# Mutating a minibinder against a single-stranded DNA-binding protein

The starting design was a helical minibinder of 66 residues, modelled against a single-stranded DNA-binding protein from Demequina. Its second helix lay across an arginine-rich surface formed by the target's strands and neighbouring loops. All structures and binding effects described here were computed, and none was measured.

Target sequence: MFRTRASLSGFIVSEPALTATERGDARLYVRVGQEHFHRGEDGSFTPLEPTFHDLVVFGRTAERAAEHLAKGDRFIAEGRIRRFTRVGTDGVETDAEEFVAARIGHDVARTSYTVERARRAKQEAPAAPEETATQPTPPTLTA

Starting binder sequence: QNFFKSSRSQREREDAFYSIFQDLEDEMEDADPEEYPAILEKYLKKLEKYGLTDLRDEFMEMVADL

At the centre of the interface, the binder's Tyr18 rested against the target's Phe58, Arg82 and Val100, while binder Gln22 lay against target Phe58 and Ala102. Salt bridges surrounded these contacts: the binder's Glu14, Asp15, Glu25, Glu29 and Asp30 paired with target arginines. Farther out, binder Tyr50 on the third helix met the target's Arg23 loop, and the fourth helix reached target Arg3 and Arg80.

Each mutant was built on the running best, initially this design, and compared with it. Mutation names always refer to the binder.

## D26N/E29D

The double mutation D26N/E29D was predicted to be advantageous. Both positions lie on the binder's second helix. Asp26 had leaned against the target's Arg60, whereas Asn26 formed a hydrogen bond with target Thr61. Asp29 kept the salt bridge that Glu29 had made with target Arg103, using a shorter side chain. The binder also shifted, and its Lys5 paired with target Glu93.

An amide can both donate and accept hydrogen bonds, which may suit a threonine neighbour, but this mutant alone could not apportion the credit. It became the running best.

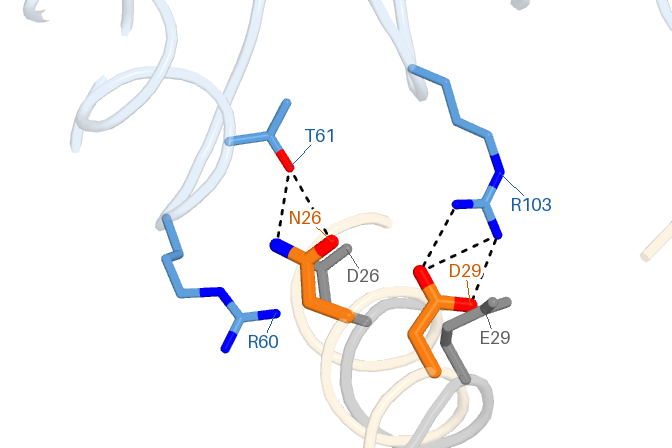
D26N/E29D with target Arg60, Thr61 and Arg103; in the close-ups, old side chains are gray, new ones orange and target residues blue. Throughout, dashed lines are the polar contacts of just the one model drawn; the text goes by what most predictions agree on, which may be fewer bonds.

## E25R

Predicted affinity decreased with E25R. The binder's Glu25, on the second helix, had bridged the target's Arg5 and Arg103. Arg25 brought a positive charge next to those same residues. It did pair with target Glu78 and touch Ala102, and binder Asp65 gained contacts, but binder Arg8 lost its salt bridge with target Glu22. Repulsion between the arginines probably outweighed the gains, and Glu25 stayed.

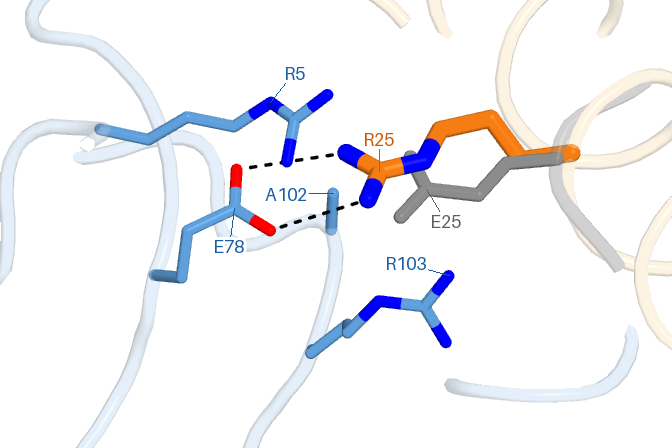
E25R shown with the target's Arg5, Glu78, Ala102 and Arg103.

## Y50D

Y50D, on the third helix, was predicted to be tolerated. The binder's tyrosine ring had lain against the target's Arg23, and the aspartate formed a salt bridge with it instead. An arginine can be engaged either by an aromatic face or by a carboxylate, and here the two seemed about equally useful. The running best kept Tyr50.

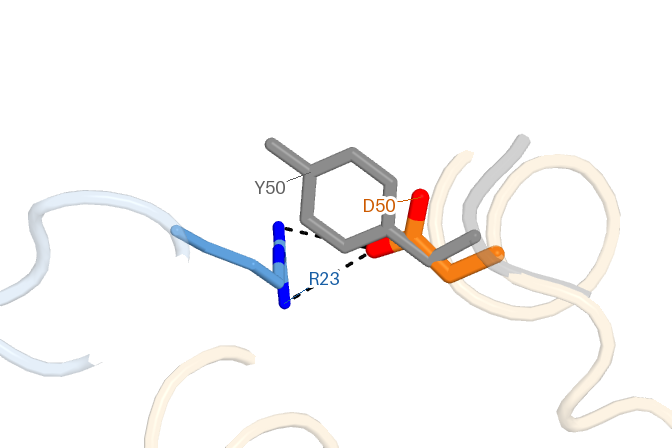
Y50D next to target Arg23.

## F4N

With F4N, on the first helix, predicted affinity was essentially unchanged. The binder's Phe4 had made a backbone hydrogen bond to the target's Thr85, while Asn4 had no consistent contact with the target. That peripheral bond apparently contributed little. The mutation was not carried forward.

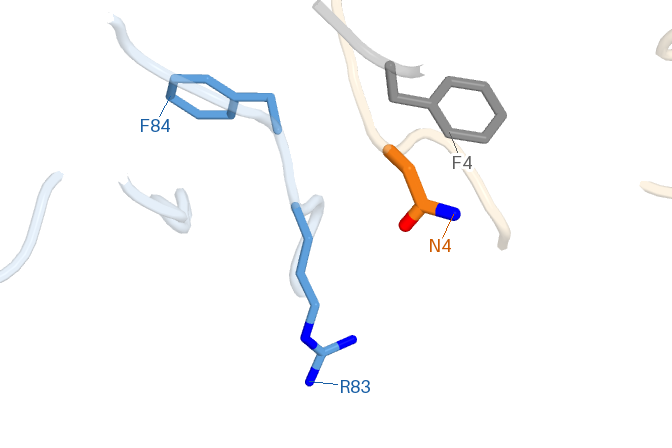
F4N near target Arg83 and Phe84, with the old binder superimposed on the new pose.

## A31V

The loop mutation A31V was also predicted to be tolerated. This position follows the binder's second helix, and neither alanine nor valine engaged the target steadily. The binder moved, and its Lys5 and Arg8 lost their salt bridges with target Glu93 and Glu22, which suggests that these outlying pairs were dispensable. Ala31 was retained.

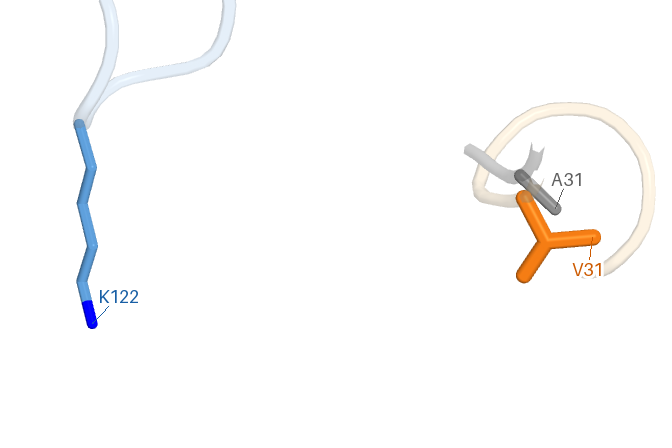
A31V shown with target Lys122.

## K46E

K46E increased predicted affinity. Lys46, on the binder's third helix, had made no lasting contact with the target, but Glu46 formed a salt bridge with target Arg23. The binder settled into a new position in which its Ser19 hydrogen-bonded to that arginine, its Ile20 lay against it, and its Ala16 met target Glu22. Some contacts disappeared, including the hydrogen bond from binder Ser19 to target Asp25.

Unlike Y50D, this mutation supplied an acidic partner for Arg23 without giving up the tyrosine. It also removed a positive charge near a basic surface, and both effects may have helped. K46E joined D26N/E29D in the running best.

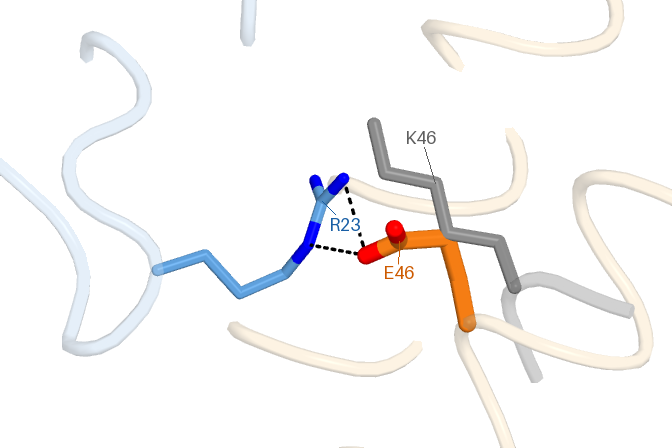
K46E beside the target's Arg23.

## D29E

Restoring the original glutamate with D29E was predicted to be damaging. Both acids formed a salt bridge with the target's Arg103, so the contacts did not explain the difference. Aspartate is shorter and has less flexibility to lose on binding, which is one possible reason. The reversal indicated that Asp29 was useful in its own right in this background, and it was kept.

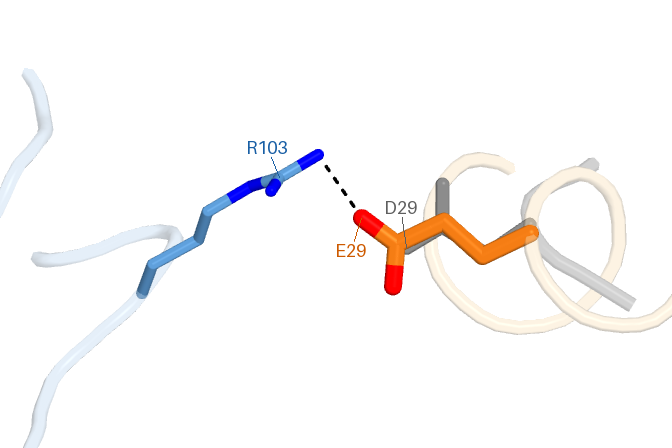
D29E with target Arg103.

## L66D

At the binder's C-terminus, L66D lowered predicted affinity. Leu66 had only grazed the target's Arg3 and Arg5, whereas Asp66 made a salt bridge with Arg5. The contacts offered no explanation for the loss, although an exposed ion pair at a flexible chain end may be worth little. Leu66 remained in the running best.

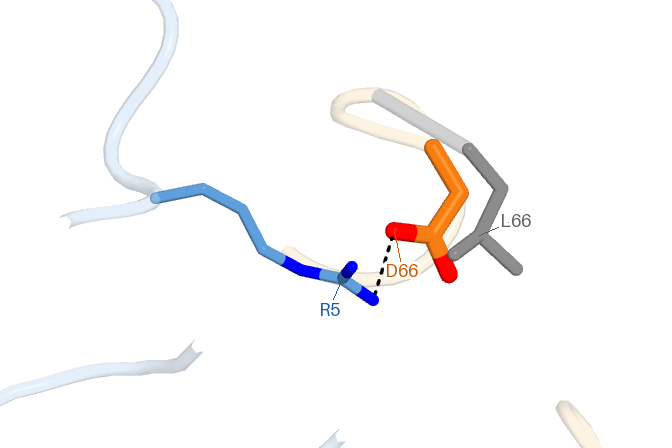
L66D near the target's Arg5.

## A16G/E35M

The pair A16G/E35M was predicted to be damaging. On the binder's second helix, Ala16 had fitted against the target's Glu22 and Arg23, and Gly16 kept only a faint contact with Arg23. Position 35, on the third helix, had no regular target contact as either glutamate or methionine. Elsewhere, binder Ser19 bonded to target Asp25 and binder Glu58 paired with target Arg80.

Glycine removes a methyl group and tends to destabilize helices, so it was a plausible cause, but the mutations were not tested separately. Neither was kept.

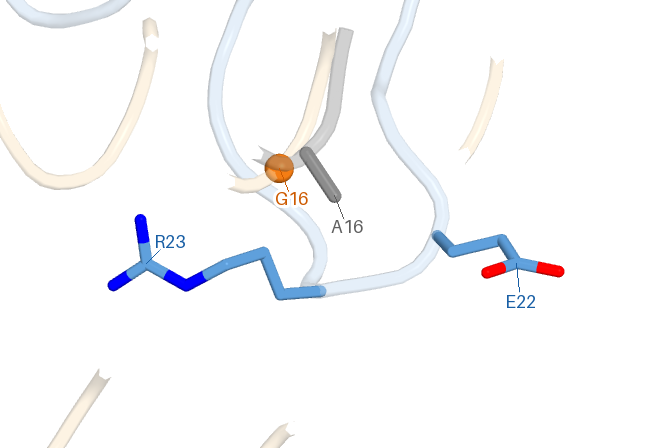
The A16G mutation with target Glu22 and Arg23.

## N26D

Predicted affinity fell with the reversion N26D. In the running best, the binder's Asn26 lay against the target's Arg60, made a backbone hydrogen bond with it, and also bonded to target Thr61. Asp26 made only marginal contact with either residue.

A negative charge might look like the natural partner for Arg60, but the neutral amide appeared to fit the local hydrogen bonding better. Both halves of D26N/E29D had now been reversed individually, each at a predicted cost. Asn26 stayed.

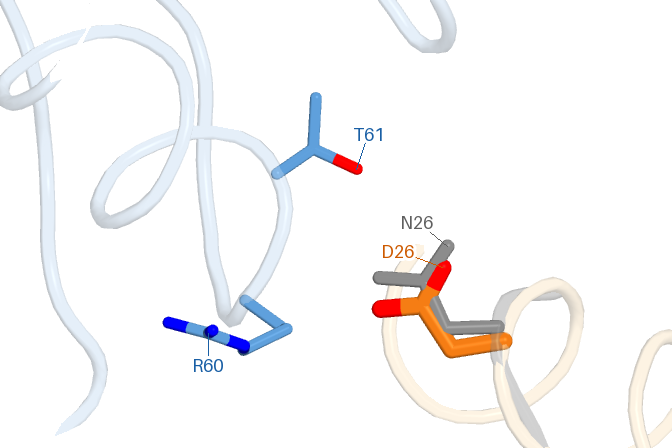
N26D alongside target Arg60 and Thr61.

## E25V

E25V left predicted affinity about where it was. The binder gave up the salt bridges from Glu25 to the target's Arg5 and Arg103, and Val25 merely brushed Arg103. Read alongside E25R, this suggested that the position did not require an acid, and that the arginine had probably suffered from its positive charge or length. The running best kept Glu25.

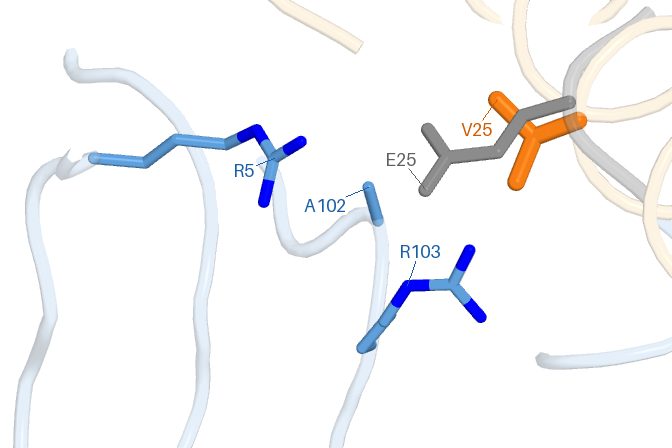
E25V with the target's Arg5, Ala102 and Arg103.

## Y18D

Y18D, in the middle of the second helix, was predicted to be advantageous. The binder's Tyr18 had rested on the target's Phe58, Arg82 and Val100. The much smaller Asp18 still touched Phe58 and Val100, and it formed salt bridges with target Arg80 and Arg82. Binder Glu14 also gained a backbone hydrogen bond with Arg82, and binder Glu58 paired with Arg80.

Although the site contains hydrophobic residues, the flanking arginines apparently made a compact carboxylate a better match than an aromatic ring. Y18D was added to the running best.

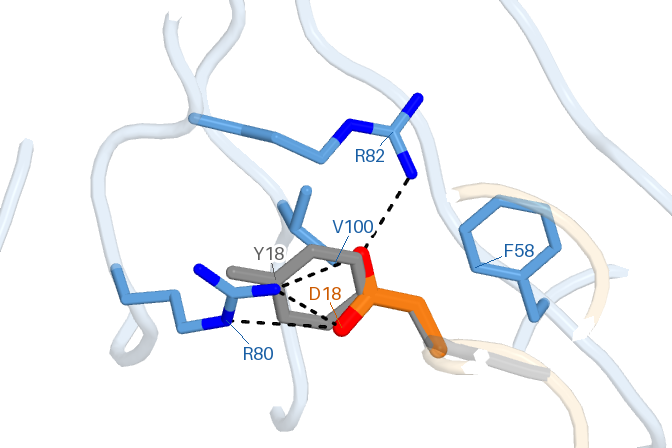
Y18D among target Phe58, Arg80, Arg82 and Val100.

## D23S

No appreciable change in predicted affinity followed D23S. The binder's Asp23, on the second helix, had paired with the target's Arg23 while sitting close to the like-charged target Asp25. Serine scarcely reached either, so an attraction and a repulsion were removed together and may have cancelled. Binder Ser19 regained its bond to target Asp25, while binder Ala16 lost contact with target Glu22. The mutation was not retained.

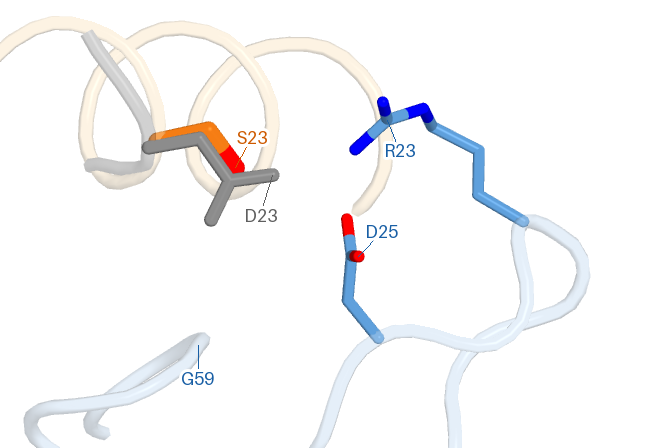
D23S shown with the target's Arg23, Asp25 and Gly59.

## N26Y

N26Y was predicted to be severely damaging. Like Asn26, the binder's Tyr26 lay against the target's Arg60 and hydrogen-bonded to Thr61, and it even added a bond to the Thr61 backbone. However, the salt bridge between binder Asp30 and target Arg60 was lost.

The bulky ring may have disturbed that neighbouring pair, though the contacts alone did not clearly account for so large a decrease. Asparagine, now favored over both aspartate and tyrosine, was kept.

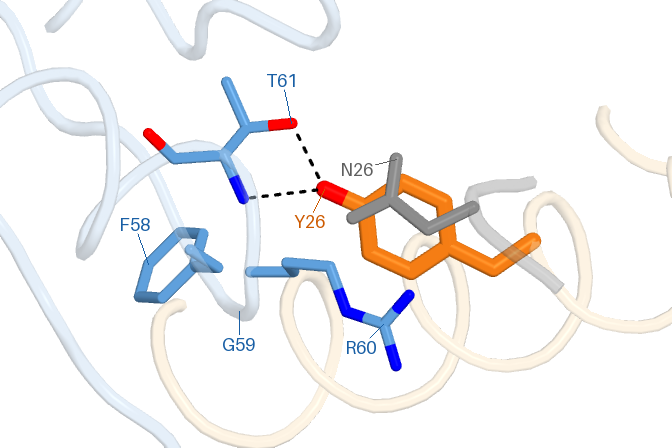
N26Y beside target Phe58, Gly59, Arg60 and Thr61.

## E14L

Predicted affinity rose with E14L. The binder's Glu14, early in the second helix, had lain along the target's Arg82 and formed a salt bridge with it. Leu14 gave up that bridge but preserved the side-chain packing and the backbone hydrogen bond, and it also reached target Phe84. In addition, binder Asp15 settled against target Arg27, and binder Glu12 no longer sat close to the like-charged target Glu22.

Arg82 already had acidic partners in binder Asp15 and Asp18. Nonpolar contact with its aliphatic stem and the Phe84 ring was therefore probably worth more than another charge. E14L entered the running best.

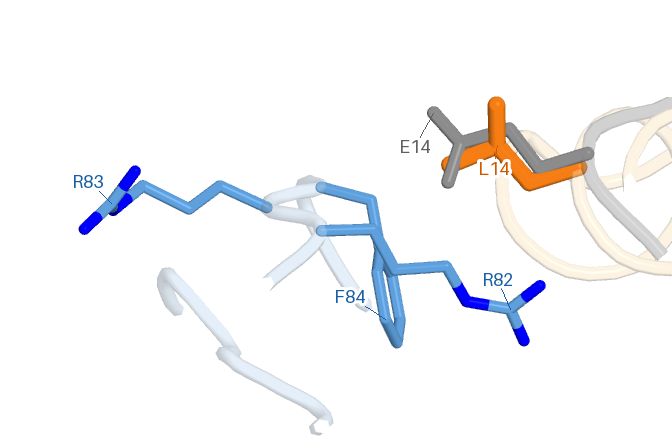
E14L with the target's Arg82, Arg83 and Phe84.

## R8W/D65E

Together, R8W/D65E were predicted to be tolerated. In the loop before the binder's second helix, Trp8 lay against the target's Glu22, with which Arg8 had formed a salt bridge. On the fourth helix, Glu65 only skimmed target Arg3, as Asp65 had done.

Contacts around the target's Glu22 loop were reshuffled: binder Glu12 and Asp15 moved in, while binder Ala16 and Tyr50 lost contacts there. These exchanges brought no net predicted benefit, and the running best was unchanged.

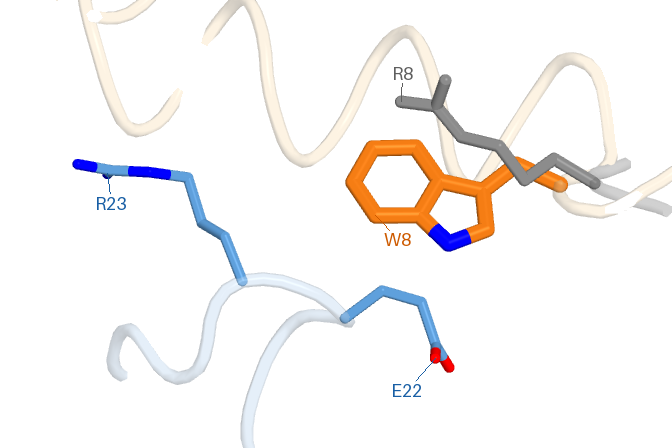
The R8W mutation near target Glu22 and Arg23.

## F4Y/S19G

F4Y/S19G had a roughly neutral effect on predicted affinity. The binder's Phe4 had been in slight contact with the target's Glu22, and Tyr4 had no steady partner. On the second helix, Ser19 had hydrogen-bonded to target Arg23 and rested against Asp25 and Phe58, all of which Gly19 approached only loosely.

Binder Asp15 gained contact with target Thr21, while binder Ala16 lost contact with target Arg23. The serine seemed dispensable in this combination, although compensation between the mutations could not be excluded. Neither was carried forward.

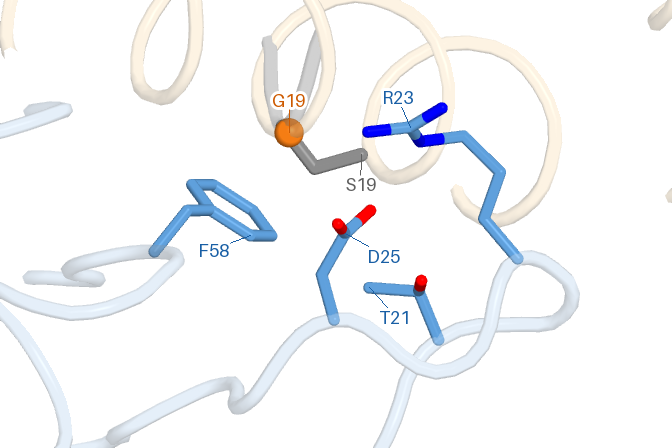
The S19G mutation with target Thr21, Arg23, Asp25 and Phe58.

## The final design

The best design overall was E14L/Y18D/D26N/E29D/K46E. Its predicted affinity was far higher than that of the starting design, and its interface was modelled with confidence.

Final binder sequence: QNFFKSSRSQRERLDAFDSIFQDLENEMDDADPEEYPAILEKYLKELEKYGLTDLRDEFMEMVADL

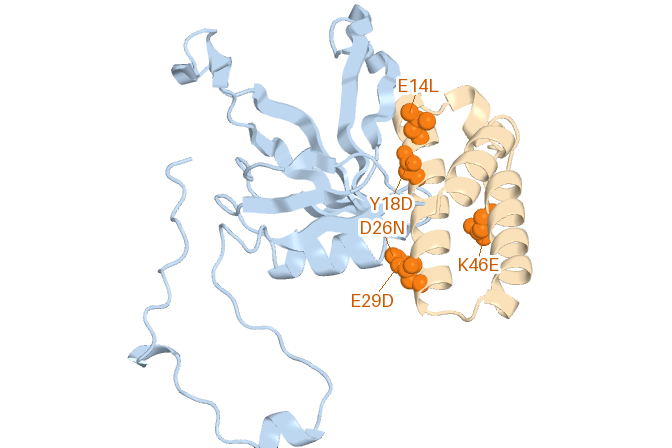
The final complex, with the target in pale blue, the binder in pale orange and the side chains that differ from the start as orange spheres.

## What the predictions favor against this target

The predictions favored a helix that presents well-placed acids to the target's arginines. On the binder, this meant aspartate at 18 for target Arg80 and Arg82, and aspartate rather than glutamate at 29 for target Arg103. From the third helix, binder Glu46 served target Arg23. Binder Asp15, Gln22 and Asp30 also helped carry the final interface, but they were never mutated, so their preferences remain unknown.

Two binder positions were predicted to do better without a charge. Position 14 favored leucine against target Arg82 and Phe84, and position 26 favored the compact amide of asparagine beside target Arg60 and Thr61. Binder positions 4, 23, 31 and 50 accepted the substitutions tried, and position 25 accepted valine.

The predictions argued against arginine at binder position 25, aspartate or especially tyrosine at 26, aspartate at 66, and the A16G/E35M combination. Even on this basic surface, a new salt bridge did not guarantee higher predicted affinity: its value depended on where it sat and what it replaced.